# Designing a minibinder for 2-hydroxychromene-2-carboxylate isomerase

The target was 2-hydroxychromene-2-carboxylate isomerase from an Acidobacteriota bacterium.

Target sequence: MIQVPFYFDFISPYSWLALTQAPKMSARLGIRWELRPVVYAKLLEAHGLLGPGEVPAKRKAMFADLLRCSHLLGQPFSGPPAHPFRSLQALRIACLFRKQDGALDLCLALANAAWAEGRDLTDMAVLAEVVAAQGLLAEGLEERLQEPDLKADLRALTDGALAAGVFGVPTFLHDGELFWGHDRMEHLEKRITGDLPPAGEQLKELQRLRRGTDRPSLPVKGK

Starting binder sequence: RTASELSAQDQARLILEIHRQMGDRMGRRLAIGPRDRRRVVRIARSGRPPSREARGFVRYLVDLASMFYSEEELLRRYREAQR

A model of the two together, with the target as the first chain:
């Protein structure tokens, strides 16, 4: 059975849209998602990037696009109380349960709580309620999320994403190729079914393409 | 013990110590600017218990810093801030 790494952060509305489509796609294709919650802020920092919600023009365009996507996909949208928001505890929950049965449904429920239901993912009562509603153990959840080994696991998932070349979420990894964005799940499906041929030698040539000019990067002190 | 078990004032001192060592790089890692830094300074210097909002703010910064540092590294930097 094909296992596809799926990198996401609940702070991303496009990760939410990907999560809404993931169960049907996996059932249709007979594949399994390998869930990899990651801290998007660390991806942004590593690449010297700002998130779309941090750039005013991008934020405006992103919300308009999100409303179009949610409508066309039939996904009710309510939006979280604030964006960007602190997703770290929700990511730790995803990390804690990611290898258990029902992990995908839990991650979808967490994303829906924020994006479909407008709930506050920084509120441990909300998080515990979502975990319990999925039939998973919510007792002692806050204390369990503070365990050093769990924090290290989320850090390792995020560092592994960086090592794999992930720079944004959602991202899917298949046969060494990254498919970045919920709107590239269609490309991933066609690659798996064979309806989209591999990029082949031309991709290798493009990866060696010389950079003709560079813009000044953000300052980096103390390398 | 973990950095999240520190008082809000001690968490603020830890964040200031990381800033002292990292400079502008810390601001990018934690996405904080001059206003946020001034708020951390006020929490660190306060002789009074900080508000729930202030406690939440510094806890968030420490939690995010844990993505860049292990618990051992955070506690080592906290001890440096105590000196």
């Amino acid at each position: 059975m094909i296992q596809v790494p799926f990198y996401f952060d609940f702070i991303s509305p496009y990760s939410w849209l990907a999560l809404t489509q993931a169960p049907k796609m996996s059932a249709r294709l007979g594949i399994r998602w390998e869930l990899r919650p990651v801290v998007y802020a660390k991806l942004l920092e590593a690449h010297g990037l700002l998130g779309p919600g941090e750039v005013p023009a991008k934020r405006k365009a992103m919300f308009a696009d999100l409303l179009r996507c949610s409508h066309l996909l039939g996904q009710p949208f309510s939006g979280p109380p604030a964006h960007p928001f602190r997703s770290l505890q929700a990511l730790r929950i995803a990390c804690l349960f990611r290898k258990q049965d029902g992990a995908l449904d839990l991650c979808l429920a967490l994303a829906n709580a924020a994006w479909a239901e407008g709930r506050d993912l920084t509120d441990m009562a909300v998080l515990a309620e979502v975990v319990a509603a999925q039939g998973l153990l919510a007792e002692g959840l806050e204390e369990r999320l503070q365990e050093p080994d769990l924090k290290a696991d989320l850090r390792a998932l995020t560092d592994g994403a960086l090592a794999a070349g992930v720079f944004g979420v959602p991202t899917f990894l298949h046969d060494g190729e990254l498919f970045w964005g919920h709107d590239r799940m269609e490309h991933l499906e066609k690659r798996i079914t064979g309806d989209l041929p591999p990029a082949g030698e031309q991709l290798k040539e493009l990866q060696r393409l010389r950079r003709g000019t560079d813009r000044p990067s953000l300052p980096v002190k103390g390398k | 013990r973990t950095a999240s078990e520190l008082s809000a004032q001690d968490q603020a001192r830890l964040i200031l110590e990381i800033h002292r060592q990292m400079g502008d790089r810390m601001g990018r890692r934690l996405a904080i600017g001059p206003r946020d830094r001034r708020r951390v300074v006020r929490i660190a210097r306060s002789g009074r218990p900080p508000s729930r909002e202030a406690r939440g703010f510094v806890r968030y910064l420490v939690d995010l810093a844990s993505m860049f540092y292990s618990e051992e590294e955070l506690l080592r930097r906290y001890r440096e801030a105590q000196r």

Every structure and every gain, loss or tie described here was computed rather than measured.

## Round 1: Tyr60Glu and Leu61Tyr

Calculations indicated that Tyr60Glu with Leu61Tyr favored complex formation. In the binder's third helix, Tyr60 had rested against Arg86, on a target loop. Glu60 added a salt bridge to that arginine and reached target Leu88 and Gln89 as the binder repositioned. Tyr61 also met Arg86, whereas Leu61 had made no lasting contact. An arginine can pair with a carboxylate while lying against a ring, so either swap may have helped. This design became the parent, the best so far and the basis for further swaps.

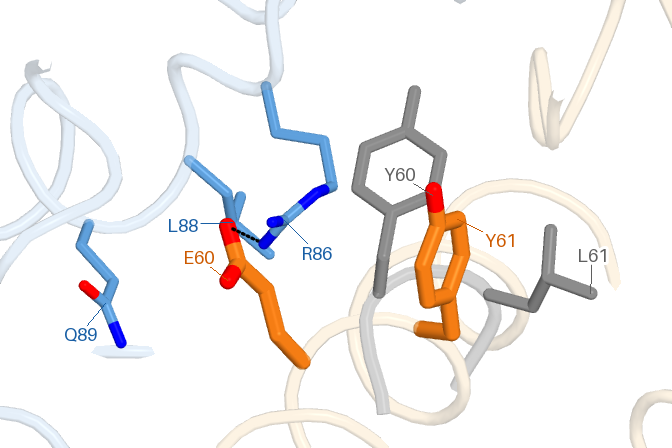
Tyr60Glu and Leu61Tyr near target Arg86, Leu88 and Gln89, with old side chains gray, new ones orange and target residues blue. Throughout, dashed lines are the polar contacts of just the one model drawn; the discussion ignores those that don't recur across predictions.

## Round 2: Tyr61Gln and Met67Gln

Tyr61Gln with Met67Gln had essentially no effect on predicted binding. Gln61 only grazed target Arg86. Further along the helix, Gln67 kept methionine's contact with target Val39 and found Leu88, but gave up Arg155, Thr158 and a backbone hydrogen bond to Lys42. The binder shifted, and new contacts from its Met26 and Arg29 may have compensated. The parent stayed.

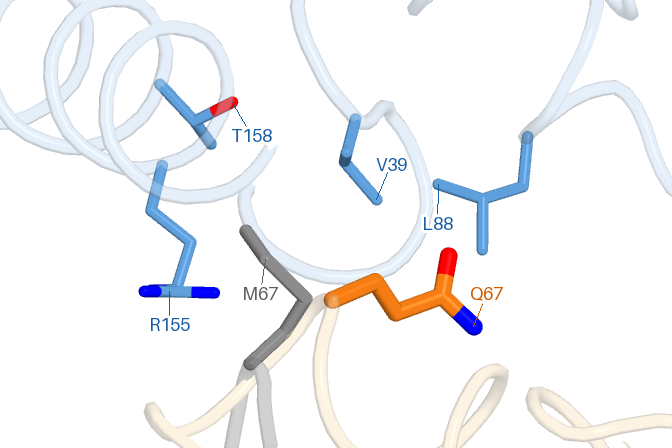
Met67Gln with target Val39, Leu88, Arg155 and Thr158.

## Round 3: Asp24Tyr, Arg28Leu and Glu60Lys

Relative to the parent, Asp24Tyr, Arg28Leu and Glu60Lys made the modelled interaction weaker. Lys60 put a positive charge beside target Arg86, replacing a salt bridge with likely repulsion. In a binder loop, Tyr24 lost aspartate's bridge to target Lys221, and Leu28 only brushed target Leu50, where arginine had nestled. Any of these could have contributed, and none was kept.

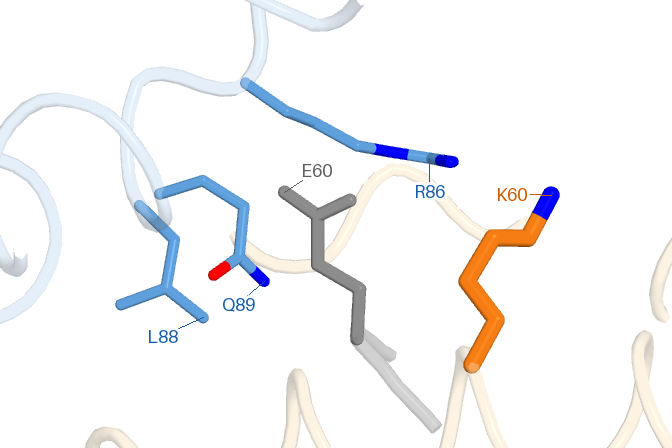
Glu60Lys with target Arg86, Leu88 and Gln89.

## Round 4: Asp24Gln and Arg25Tyr

What Asp24Gln with Arg25Tyr did to computed binding was reduce it. Binder Asp24 had paired with target Lys221, while its loop neighbor Arg25 had paired with target Glu45 and touched Val220. Neither uncharged replacement held a contact, suggesting that charge pairing helped tether this loop. Both were discarded.

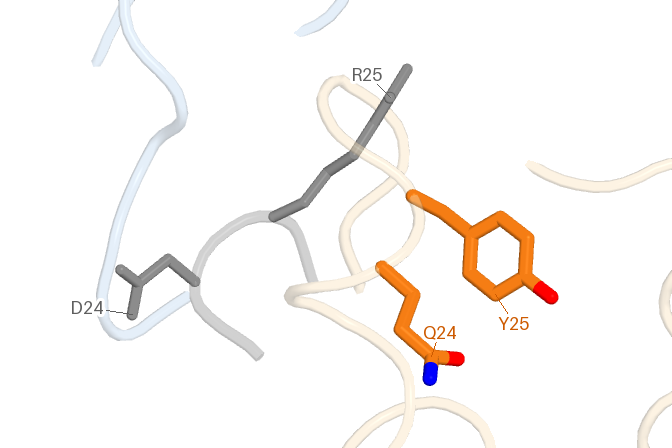
Arg25Tyr and Asp24Gln, with the old binder laid onto the new pose and no target residue near enough to draw.

## Round 5: Asp63Glu and Phe68Trp

Asp63Glu with Phe68Trp received a predicted verdict of a loss. Binder Glu63 preserved aspartate's salt bridges to target Arg92 and Lys151. Trp68, like phenylalanine, lay against target Ala41 and Lys42, but met Glu45 through a hydrogen bond instead of packing. Such similar contacts did not explain the decline, although both side chains were larger. The parent was retained.

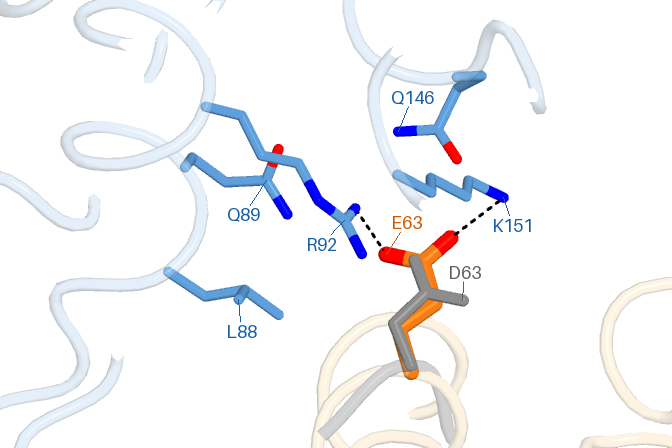
Asp63Glu among target Leu88, Gln89, Arg92, Gln146 and Lys151.

## Round 6: Arg25Leu, Glu60Phe and Asp63Tyr

Calculations indicated that Arg25Leu, Glu60Phe and Asp63Tyr strongly disfavored complex formation. The binder could not be placed reliably, so its new contacts were unknown. The original residues had formed salt bridges: Arg25 with target Glu45, Glu60 with Arg86, and Asp63 with Arg92 and Lys151. Removing these charges together plausibly left too little to orient the binder. The swaps were dropped.

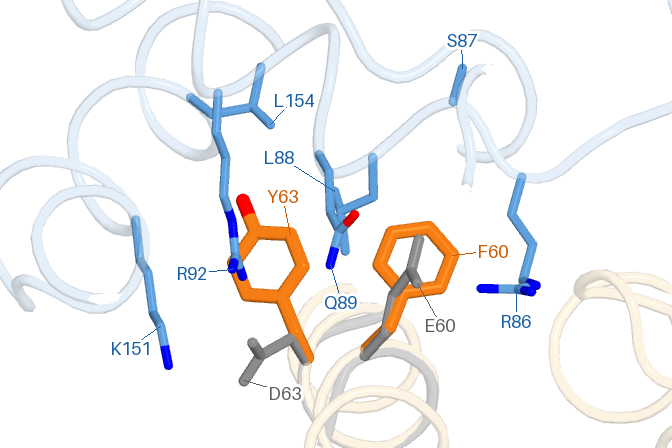
Asp63Tyr and Glu60Phe laid onto the parent's pose, near target Arg86, Leu88, Arg92 and Lys151.

## Round 7: Met67Phe and Arg77Phe

Met67Phe with Arg77Phe greatly improved predicted binding. Binder Met67 had touched target Val39, Arg155 and Thr158. Phe67 lay against Val39, Lys42, Leu154 and Arg155, keeping the backbone hydrogen bond to Lys42. A rigid ring seemed well suited to this patch of hydrophobic residues and the carbon stems of basic side chains. Binder Leu64 also gained contact with target Arg86 and Leu88.

Position 77, in the fourth helix, made no lasting target contact with either residue. Phe67 was therefore the likelier cause, though it was not tested alone. Both swaps entered the parent.

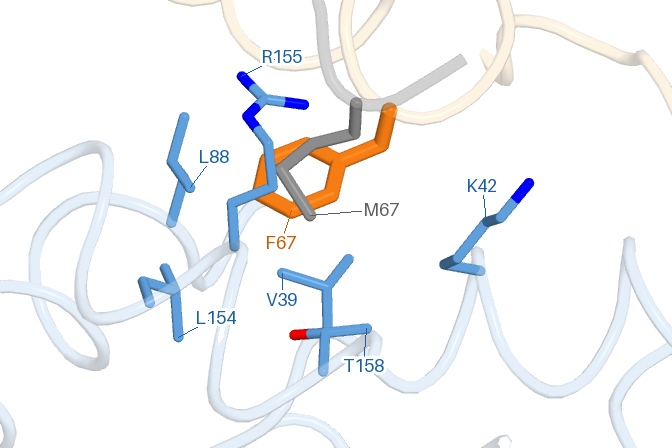
Met67Phe among target Val39, Lys42, Leu154, Arg155 and Thr158.

## Round 8: Arg1Met and Leu64Met

Relative to the parent, Arg1Met with Leu64Met made the modelled interaction neither stronger nor weaker. The binder's first residue stayed clear of the target. Met64 exchanged leucine's contacts with target Arg86 and Leu88 for one with Val39, apparently an even trade. The parent was unchanged.

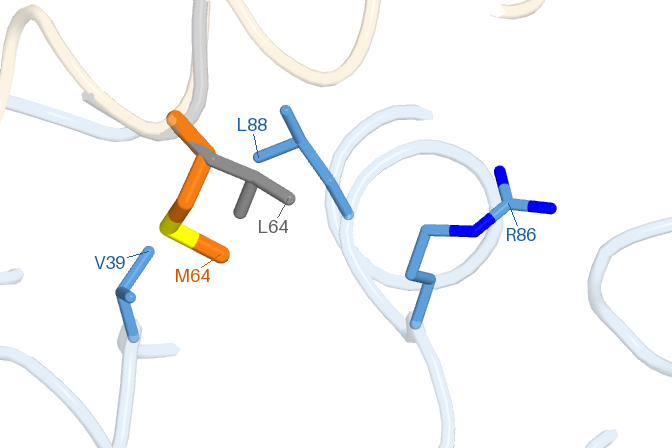
Leu64Met with target Val39, Arg86 and Leu88.

## Round 9: Phe57Met, Arg59His and Tyr61Ala

The computed effect of Phe57Met, Arg59His and Tyr61Ala was to reduce binding. Both binder rings had leaned on target Arg86; Met57 scarcely reached it, and Ala61 lost touch. His59, shorter than arginine and mostly uncharged, kept a hydrogen bond to target Gln146 but lost the salt bridge to Glu142. The binder also moved, further obscuring which change mattered. None was adopted.

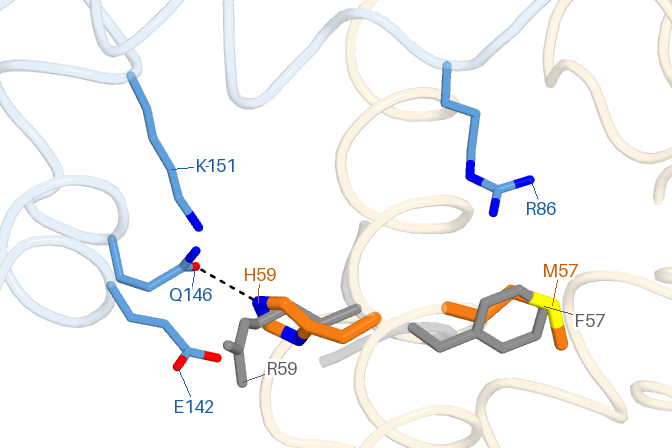
Arg59His and Phe57Met with target Arg86, Glu142, Gln146 and Lys151.

## Round 10: Asp36Asn, Ser66Leu and Phe68Tyr

For Asp36Asn, Ser66Leu and Phe68Tyr, the predicted verdict was a large loss. Neutral Asn36, in the binder's second helix, gave up a salt bridge to target Arg86. Leu66 touched target Arg155 without serine's hydrogen bonds, and Tyr68 kept target Lys42 and Glu45 but lost Ala41. In the altered pose, binder Arg59 left target Glu142 and approached the like-charged Lys151. The lost polar pairings probably contributed, and the parent stayed.

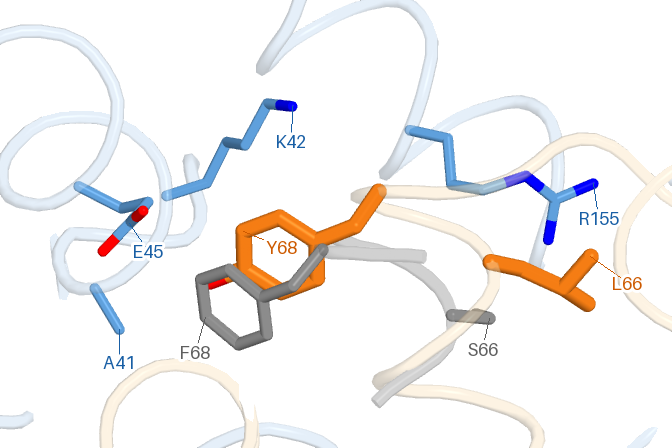
Phe68Tyr and Ser66Leu with target Ala41, Lys42, Glu45 and Arg155.

## Round 11: Arg28Gly, Leu64Val and Phe67Leu

Calculations indicated that Arg28Gly, Leu64Val and Phe67Leu heavily disfavored complex formation. No trustworthy placement emerged. Binder Arg28 had only skimmed target Glu45, whereas Leu64 and Phe67 had covered the surface around target Leu88, Val39 and Leu154. Shrinking both may have left that surface poorly filled, while glycine could have loosened the binder's loop. All were set aside.

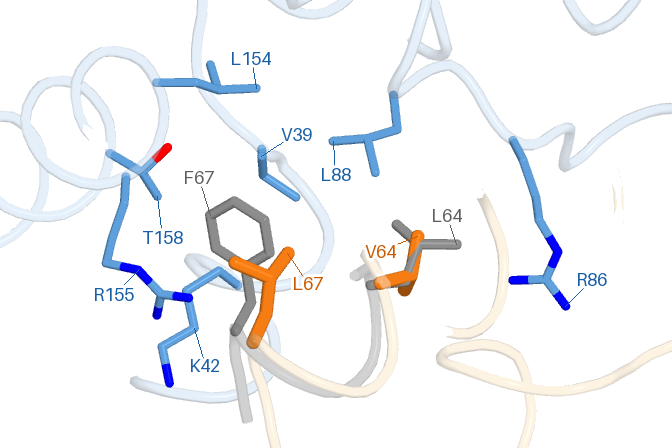
Phe67Leu and Leu64Val with target Val39, Lys42, Arg86, Leu88, Leu154 and Arg155.

## Round 12: Val41Ala and Leu64Met

Val41Ala with Leu64Met left predicted binding about the same. Binder position 41, in the second helix, did not engage the target with either residue. Met64 again traded target Arg86 and Leu88 for Val39, supporting the idea that this exchange was roughly even. Neither swap was carried forward here.

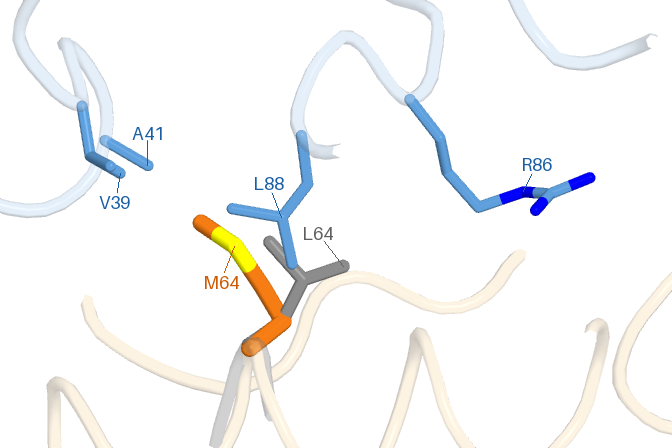
Leu64Met near target Val39, Ala41, Arg86 and Leu88.

## Round 13: Met26Arg, Arg28Lys and Glu73Asp

Compared with the parent, Met26Arg, Arg28Lys and Glu73Asp neither strengthened nor weakened the modelled interaction. In the binder's loop, Arg26 lost methionine's contact with target Gly48 and grazed Val220, while Lys28 settled against target Leu50. Position 73 remained outside the interface. These peripheral changes seemed to matter little, and the parent stood.

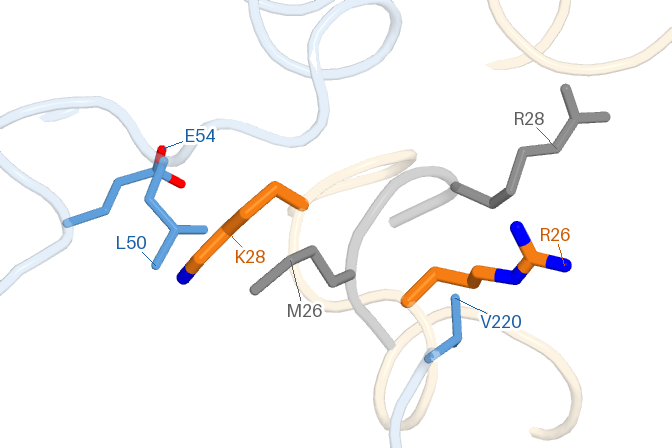
Arg28Lys and Met26Arg near target Leu50, Glu54 and Val220, with the old binder laid onto the new pose.

## Round 14: Met22Gln and Glu60Tyr

What Met22Gln with Glu60Tyr did to computed binding was reduce it sharply. Gln22, in the binder's first helix, merely brushed target Lys221. Tyr60 still lay against target Arg86 and Leu88 but could not form a salt bridge, and binder Phe57, Tyr61 and Leu64 all lost contact with Arg86. The glutamate may thus have organized the packing around that arginine. The pair was not kept.

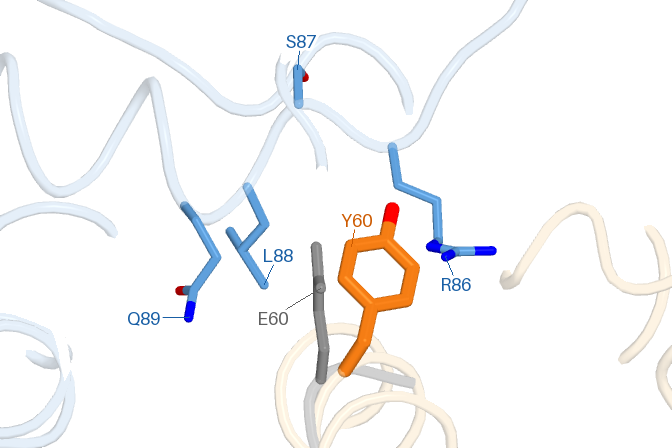
Glu60Tyr with target Arg86, Ser87, Leu88 and Gln89.

## Round 15: Met22Gln, Phe57Leu and Leu64Met

The predicted verdict on Met22Gln, Phe57Leu and Leu64Met was a gain. Binder Gln22 held no lasting contact, and Leu57 touched target Arg86 more lightly than phenylalanine had. The binder adjusted its position, and Met64 now spanned both target Val39 and Leu88, although binder Arg39 came near the like-charged Arg86.

Since Leu64Met had twice appeared in neutral variants, any benefit probably depended on its companions or the new pose. All three swaps entered the parent. The presence of Gln22 here also pointed to Tyr60 as the trouble in round 14.

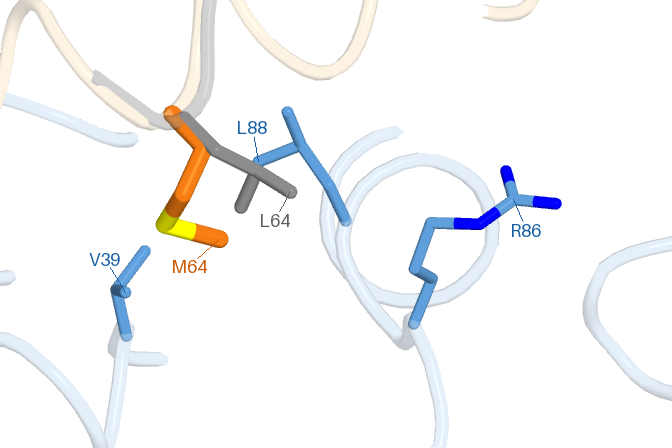
Leu64Met with target Val39, Arg86 and Leu88.

## Round 16: Glu60Tyr and Ser66Asp

Calculations indicated that Glu60Tyr with Ser66Asp strongly disfavored complex formation. Binder Asp66 replaced serine's hydrogen bonds to target Arg155 with a salt bridge, while Tyr60 again forfeited the bridge to target Arg86. Any benefit from the new charge pair was evidently insufficient, though Asp66 could not be judged separately. The parent remained.

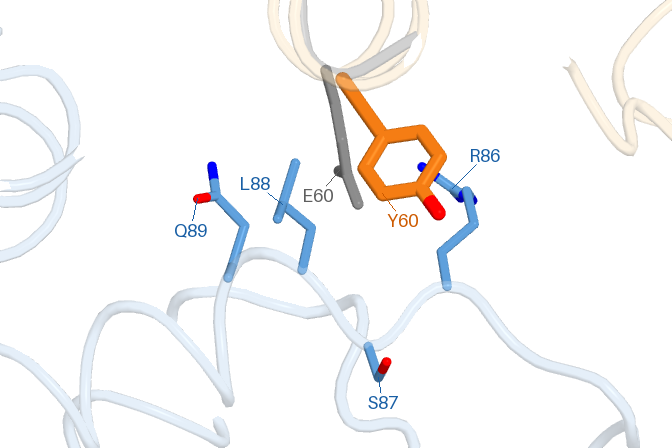
Glu60Tyr beside target Arg86, Ser87, Leu88 and Gln89.

## Round 17: Gly27Ala, Gly33Ser and Glu60Tyr

Gly27Ala, Gly33Ser and Glu60Tyr greatly weakened predicted binding. The binder's loop glycines had offered little beyond Gly27 skimming target Leu50, and their replacements made no lasting contact. Tyr60 lacked the salt bridge to target Arg86, and binder Tyr61 slipped off that arginine. Reduced loop flexibility may have contributed, but Glu60Tyr had now accompanied large losses with three different sets of partners. The swaps were discarded.

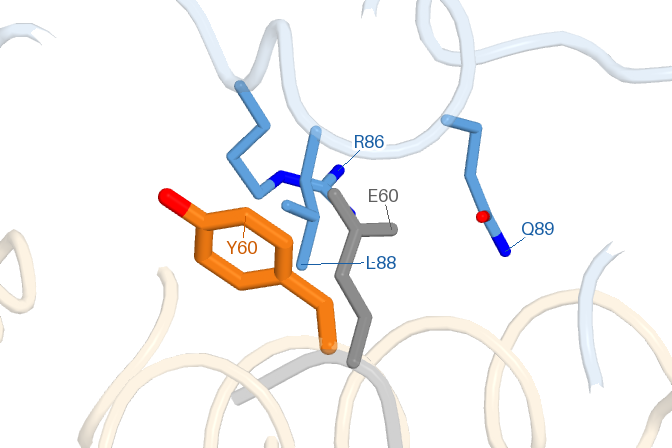
Glu60Tyr with target Arg86, Leu88 and Gln89.

## Round 18: Ala31Leu, Arg76Ala and Gln82Leu

Relative to the parent, Ala31Leu, Arg76Ala and Gln82Leu made the modelled interaction neither stronger nor weaker. Leu31, in a binder loop, newly reached target Glu54, but a hydrocarbon side chain probably gained little beside a carboxylate. Positions 76 and 82, in the fourth helix, stayed off the target. The parent was retained.

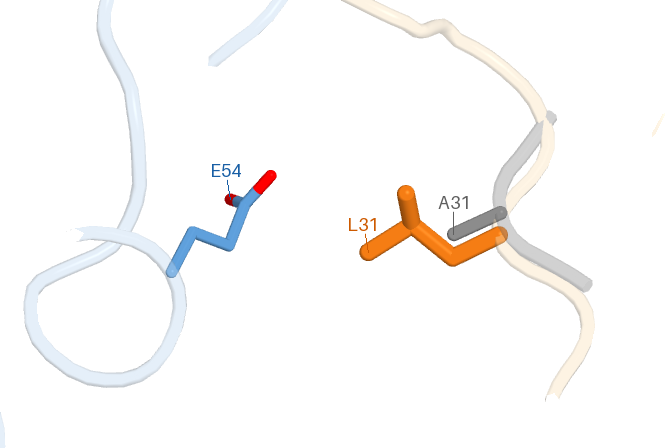
Ala31Leu beside target Glu54.

## The resulting design

The best design came from round 15 and carried Met22Gln, Phe57Leu, Tyr60Glu, Leu61Tyr, Leu64Met, Met67Phe and Arg77Phe. Its predicted binding was far better than the starting binder's, and its interface was modelled with confidence.

Final binder sequence: RTASELSAQDQARLILEIHRQQGDRMGRRLAIGPRDRRRVVRIARSGRPPSREARGLVREYVDMASFFYSEEELLRFYREAQR

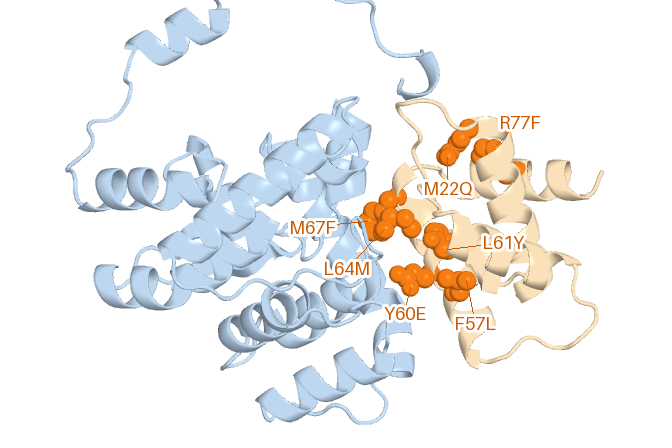
The whole final complex, with the target pale blue, the binder pale orange and side chains that differ from the start as orange spheres.

## What this target wanted from a binder

The binder's third helix carried most of the interface. Although swaps were always tested in groups, the predictions most consistently favored an acid at binder position 60, paired with target Arg86. Binder Asp36 and Tyr61 also engaged that arginine in the best design, and Asp63 bridged target Arg92 and Lys151. Positive binder residues met the target's acids: Arg52 and Arg59 at Glu142, and Arg29 at Glu45.

Alongside these charges, the predictions favored phenylalanine at binder position 67, against target Val39, Lys42, Leu154 and Arg155. Position 64 suited methionine or leucine near target Leu88. Serine at 66, hydrogen bonded to target Arg155, and phenylalanine at 68, against target Ala41, Lys42 and Glu45, were never bettered.

The predictions disfavored variants that put an aromatic or positive residue at binder position 60, removed the loop charges at 24 and 25, shrank 64 and 67 together, or enlarged 63 and 68 together.